# Reading a minibinder's interface with a LysM domain-containing protein

The target was a LysM domain-containing protein from Chloroflexota, possibly just one domain of it. Every structure and every change in binding here came from computation, not measurement.

Target sequence: MIRYLYVFILSQQMKRRDTMPKLEGDNLSAVYKKLAAEKRTEFARKVALLKTKAEHKVAAGETLSALALKYYGKSAKDYWMLIYEANKAAIGENPNVIKAGMVLKVPDLPEDMK

Starting binder, 63 residues: NSMSKEEIFDAFEERAIEVVQKGLLSESRTDNLLIAFGDLEEDELSSFKSEQDVVDFVDSFKQ

Backbone model:
């Protein structure tokens, strides 16, 4: 179990050894944005290893949230982010812009998200 | 009541550490919590009116 590593990272946001920039004590927004970016990179790697549950052709007006509701039964951000990351090359940098006719891979849920 | 950004971040850190230490979040959900919070824009941060709102945000990831 690696729960203590996540707590350690949160408690010592300024102590990442490699390349963590020095942050002023009042610049907590920047610290959390950098942490989010690091976790997104890790999330993308995890998503790349998931098997594809389904492929879905986007209809006009559909959103990633609606697809997450359809395939996972949950529309929350962490569920539609799975679909976004699995299809980031096709969707691009804005997850709110998916086009009718796109064929999106719907990944399996990780076991700890069921 | 409105919260300063510092108060929001302090409340988030406290609750996030608590739920992780108690084993109430899986590794994947912990990652997703950190992504979701760090991605909040200024107007979304301003929607937190009390420490309970921040606790509710963190707790929404427990399932």
């Amino acid at each position: 179990m690696i729960r203590y590593l996540y707590v350690f990272i949160l408690s010592q946001q300024m102590k990442r050894r490699d390349t963590m920039p020095k942050l002023e004590g009042d610049n907590l927004s920047a610290v959390y944005k950098k942490l989010a970016a690091e976790k997104r990179t890790e999330f993308a790697r995890k998503v790349a290893l998931l098997k594809t549950k389904a492929e879905h052709k986007v209809a006009a007006g559909e959103t990633l949230s609606a697809l997450a509701l359809k395939y996972y039964g949950k529309s929350a951000k962490d569920y539609w982010m799975l679909i976004y990351e699995a299809n980031k090359a096709a969707i691009g940098e804005n997850p709110n812009v998916i086009k009718a006719g796109m064929v999106l891979k719907v990944p399996d849920l990780p076991e700890d998200m069921k | 009541n409105s919260m300063s950004k510092e108060e929001i971040f302090d409340a988030f850190e406290e609750r996030a550490i608590e739920v992780v230490q108690k084993g109430l979040l899986s590794e994947s959900r912990t990652d997703n919590l950190l992504i979701a919070f760090g991605d909040l824009e200024e107007d979304e941060l301003s929607s937190f009116k009390s420490e309970q709102d921040v606790v509710d945000f963190v707790d929404s990831f427990k399932q």

The binder's first helix rested F9 and F12 against target Y32. Its second helix laid L34 and I35 along target K39, formed salt bridges through E27, R29, D31 and D39, and hydrogen-bonded to target D112 through S28. Each candidate was built on the current lead, initially this design. Substitutions always refer to the binder, and target residues are marked as such.

## 1. F12->R and I35->V

F12 lay against target Y32, and I35 against target K39 and R40. Compared with the starting design, predicted binding was weaker, so neither substitution was kept. V35 retained its partners, but R12 found none, the binder shifted, and F9 lost its contacts. A charged side chain may have suited this aromatic patch poorly.

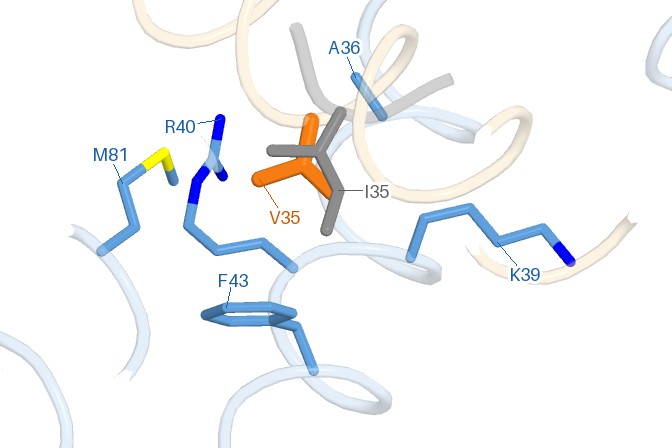
I35->V near target K39, R40 and F43, with the old side chain gray, the new one orange and target residues blue. The close-ups each come from a single predicted structure, whose polar contacts are dashed; some don't hold up in repeat predictions, and the text doesn't count them.

## 2. D31->E and D39->T

D31 formed salt bridges with target K39 and K46, and D39 with target R40. Basically, the pair pushed predicted binding downward and was dropped. Only the bridge to target K39 survived, and the shifted binder lost hydrogen bonds to target D112. Weaker charge pairing along this basic stretch possibly contributed.

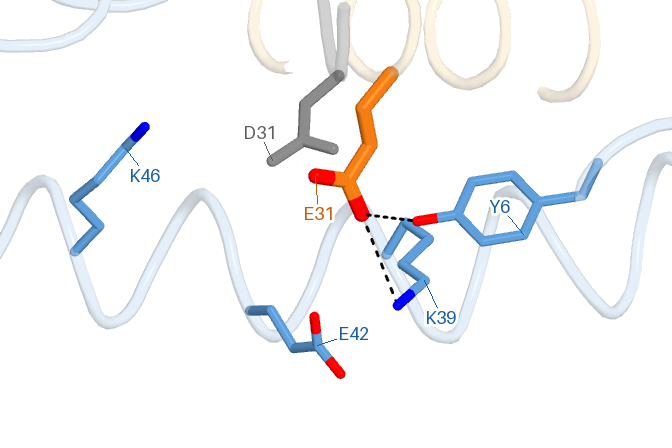
D31->E with target Y6, K39, E42 and K46.

## 3. S26->H and R29->K

S26 hydrogen-bonded to the backbone of target D112, while R29 engaged target D78 and Y79. My read of the prediction was a probable loss in affinity, and the lead stood. K29 still paired with target D78, but S26's hydrogen bond vanished, as did one from S28. Histidine may have been too bulky beside the target's loop.

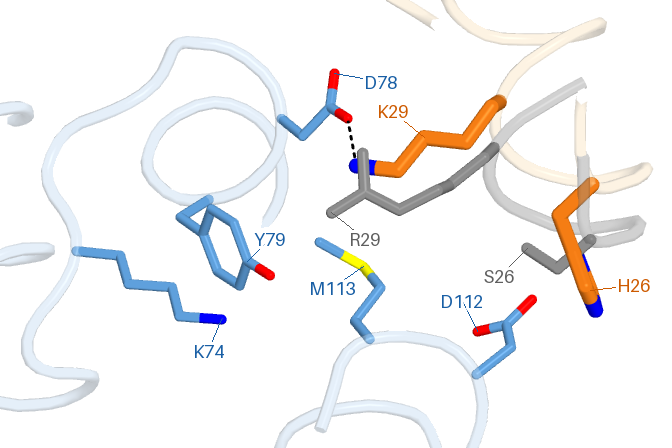
R29->K and S26->H with target D78, Y79 and D112.

## 4. S28->T and N32->M

S28 hydrogen-bonded to target D112 and touched target M113; N32 touched only target D78. In this variant, predicted recognition of the target was better, and it became the current lead. T28 preserved the hydrogen bonds and added target F43, while M32 reached target F43, M81, L82 and M113. Filling this hydrophobic pocket plausibly helped, though either substitution could have contributed.

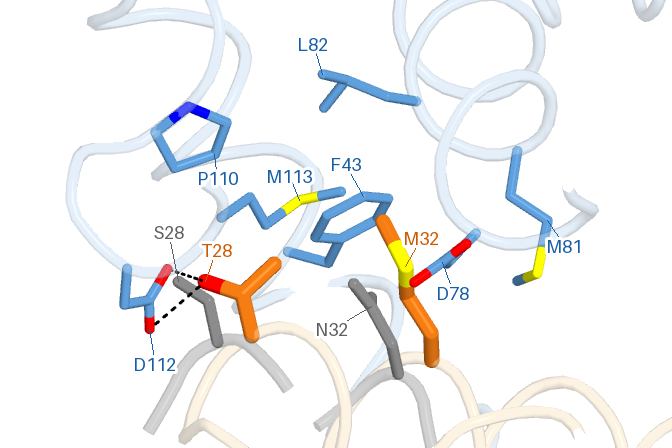
S28->T and N32->M among target F43, M81, L82, D112 and M113.

## 5. E14->V, I17->Y and E27->Q

E14 and I17 had no stable partners in the lead; E27 paired with target K46 but sat near the like-charged target D112. According to the modelling, the trio appeared neutral, and it was not adopted. V14 and Y17 met the target's N-terminus, while Q27 gave up the salt bridge. Removing an attraction and a repulsion together may have balanced out.

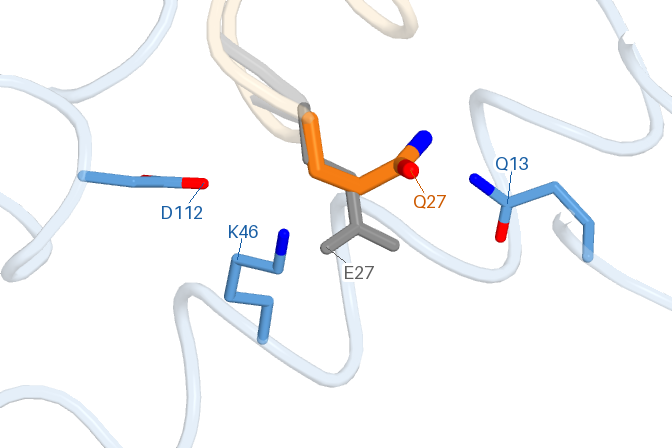
E27->Q with target Q13, K46 and D112.

## 6. F12->V and E41->D

F12 rested on target Y32, whereas E41 had no lasting contact. For this binder, the pair was predicted to hinder binding and was discarded. D41 only grazed target K33, and V12 lost the tyrosine, probably because valine was too short to replace the ring.

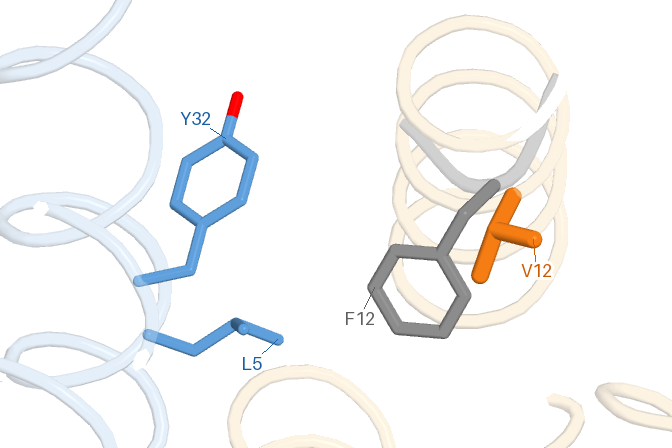
F12->V with target L5 and Y32.

## 7. E6->D and D31->S

E6 sat near the like-charged target E24; D31 bridged to target K39 and K46 while close to target E42. Against the current lead, computed binding was equivalent, so the lead stayed. D6 hydrogen-bonded to the backbone of target G25, and S31 merely brushed target K39. D31's bridges thus seemed dispensable, perhaps offset by repulsion from target E42 or replaced by new hydrogen bonds.

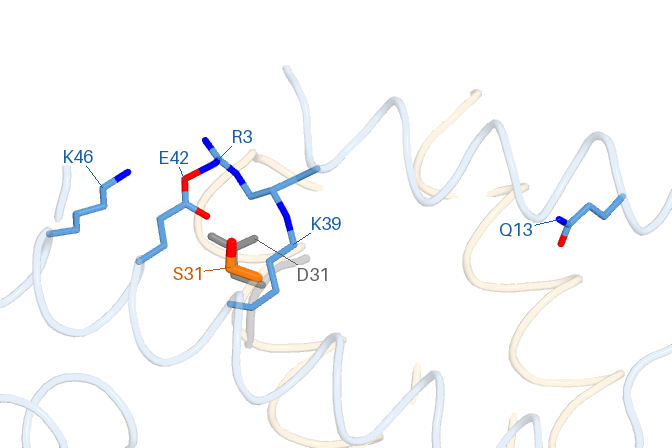
D31->S with target K39, E42 and K46.

## 8. I17->M, R29->K and D39->E

I17 lacked a stable contact, R29 engaged target D78, Y79 and M113, and D39 paired with target R40. Together, these substitutions pushed predicted binding upward, and all three were carried forward. Both salt bridges survived, M17 reached target L5 and F8, and binder F61 met target D78. Extra hydrophobic contact was a plausible reason. R29->K had also appeared in candidate 3, so its own effect remained unclear.

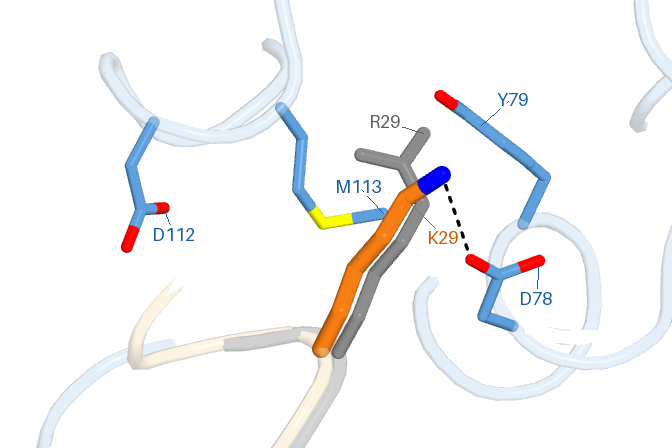
R29->K with target D78, Y79, D112 and M113.

## 9. F12->H and M17->Q

F12 touched target L5 and Y32, and M17 touched target L5 and F8. I read the prediction as a likely loss in affinity; neither was retained. H12 still met target Y32 and added a hydrogen bond, but Q17 only skimmed the target's N-terminal segment. New polar contacts apparently could not replace the hydrophobic ones.

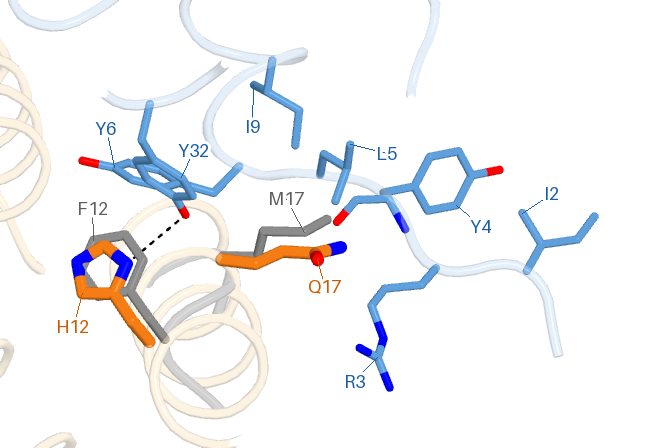
M17->Q and F12->H near target L5, Y6 and Y32.

## 10. E13->Y and T28->K

E13 hydrogen-bonded to the backbone of target Y4 and L5, and T28 to target K46 and D112. In this variant, modelled recognition was far poorer, and the lead was unchanged. Y13 hardly reached target Y32, while K28 touched target D112 and M113 without hydrogen bonding. Losing hydrogen bonds at both sites likely mattered.

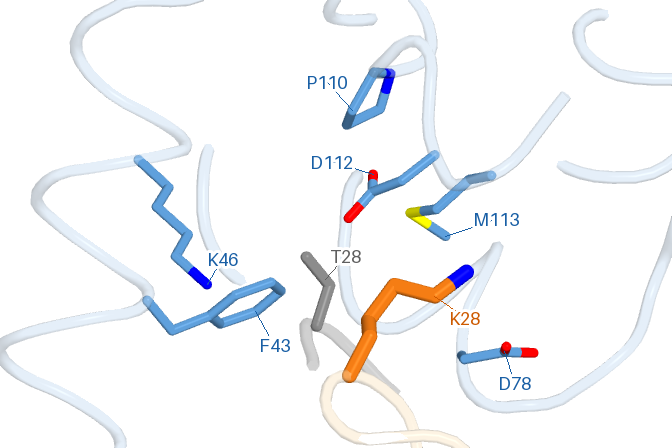
T28->K with target K46, D112 and M113.

## 11. A16->D, M32->A and E39->K

A16 touched target L5, M32 filled the hydrophobic pocket, and E39 paired with target R40. In the calculations, the trio appeared to compromise binding severely, and it was rejected. No reliable placement of the binder emerged, so there were no contacts to inspect. An emptied pocket, a charge beside leucine, or lysine facing arginine could each have been responsible.

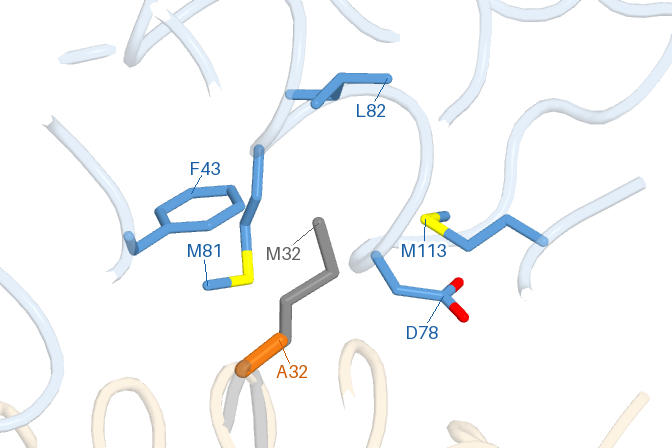
M32->A, laid onto the earlier design's pose, with target F43, M81, L82 and M113.

## 12. L24->Q and Q63->N

L24 had no persistent contact, and Q63 only grazed target K74 and Y79. For this binder, the pair was predicted to help binding, and it became the current lead. Neither new residue held a contact with the target, so the interface did not explain the gain.

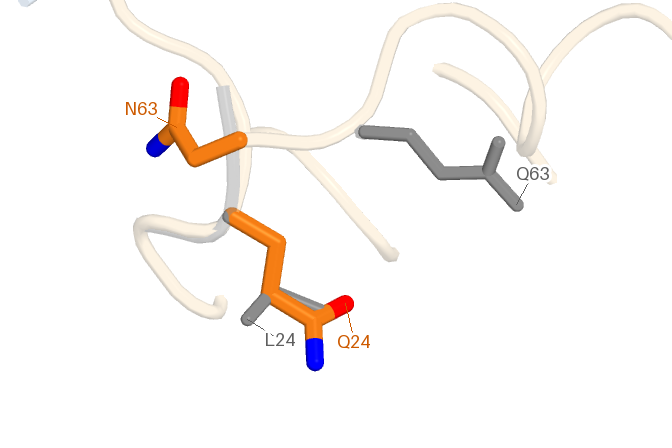
Q63->N and L24->Q, with the old binder laid onto the new pose and no target residue close enough to draw.

## 13. I35->Q and L40->Y

I35 lay against target K39, R40, F43 and M81; L40 scarcely touched target K33. Relative to the current lead, predicted binding was far weaker, and both were dropped. Y40 made a backbone hydrogen bond to target K33, but Q35 lost target K39 and F43, and M32 lost target L82. A polar amide probably fitted the pocket's rim badly.

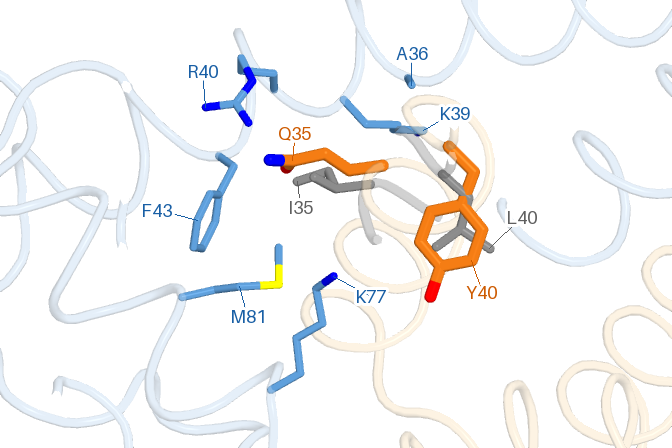
I35->Q and L40->Y with target K39, R40, F43 and M81.

## 14. F9->I and K29->Q

F9 covered target L28, S29 and Y32, while K29 bridged to target D78 and touched target Y79 and M113. In short, the pair moved expected binding downward and was set aside. I9 kept the same partners, but Q29 traded the salt bridge for a hydrogen bond and lost target Y79. The missing charge or the missing ring may have been the cost.

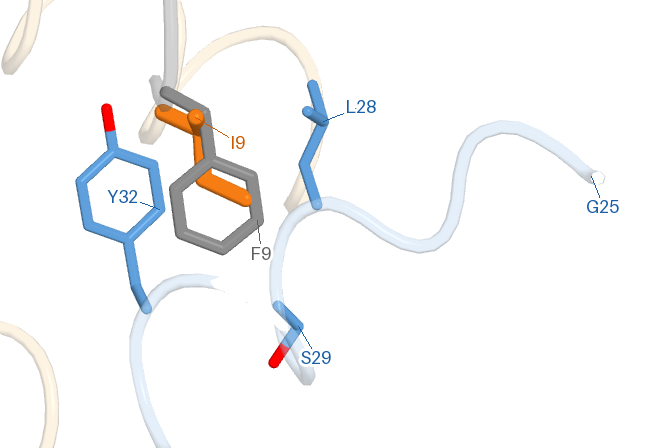
F9->I with target L28, S29 and Y32.

## 15. T30->V and M32->N

T30 had no regular partner, and M32 occupied the pocket. My reading of the model was a probable drop in affinity, leaving the lead in place. V30 also made no contact, while N32, the original residue, reached only target D78. This supported the pocket's importance, although V30 could have affected the binder's helix.

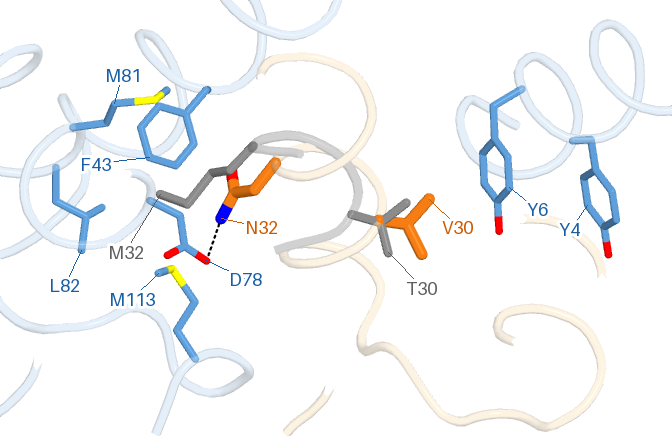
M32->N and T30->V with target F43, D78, M81, L82 and M113.

## 16. V20->A and T28->R

V20 made no steady contact; T28 hydrogen-bonded to target D112 and touched target M113. Predicted recognition in this variant was much poorer, and it was not kept. A20 stayed out of contact. R28 gained a salt bridge to target D112, but the hydrogen bonds from positions 26 and 28 disappeared. As with lysine, a long side chain seemed to disrupt this close fit.

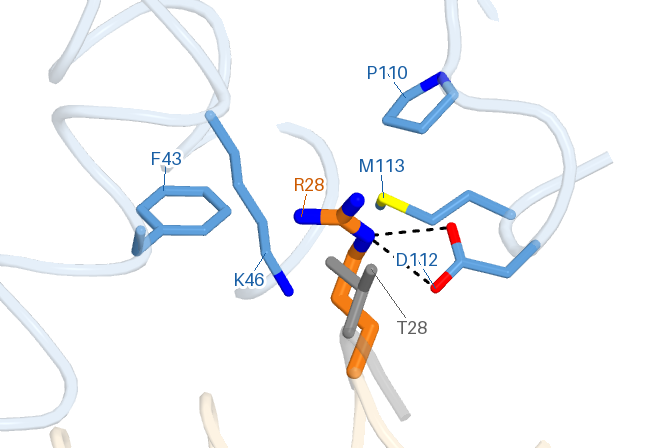
T28->R with target K46, P110, D112 and M113.

## What this target wants from a binder

The best design was candidate 12, carrying I17->M, L24->Q, S28->T, R29->K, N32->M, D39->E and Q63->N. Its predicted binding was far better than the starting design's, and its interface was modelled with confidence.

Final binder: NSMSKEEIFDAFEERAMEVVQKGQLSETKTDMLLIAFGELEEDELSSFKSEQDVVDFVDSFKN

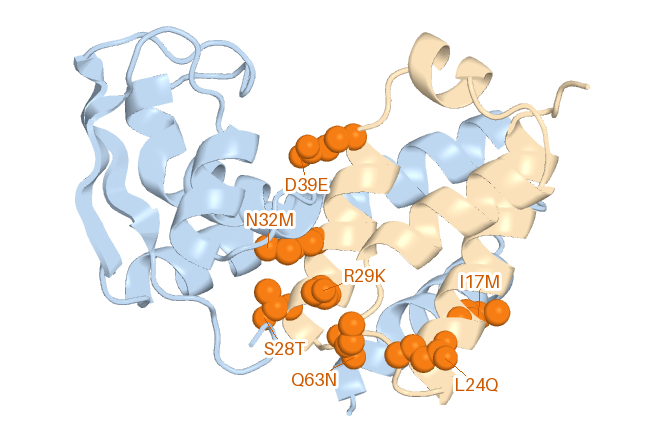
The whole final complex, with the target pale blue, the binder pale orange and side chains differing from the start as orange spheres.

Because substitutions always came in groups, each positional preference is an inference. The predictions favored a hydrophobic center, with binder M32 reaching target F43, M81, L82 and M113, and I35 alongside. They also favored phenylalanines at binder positions 9 and 12 against target Y32, and methionine at 17 against target F8.

Around that center, they favored small hydroxyl-bearing residues at binder positions 26 and 28 for target D112, a positive charge at 29 for target D78, and a negative charge at 39 for target R40. The charges at 27 and 31 looked more negotiable. The things to avoid, by these predictions, were long basic side chains at 28, smaller or polar ones at 32 and 35, and replacing F12.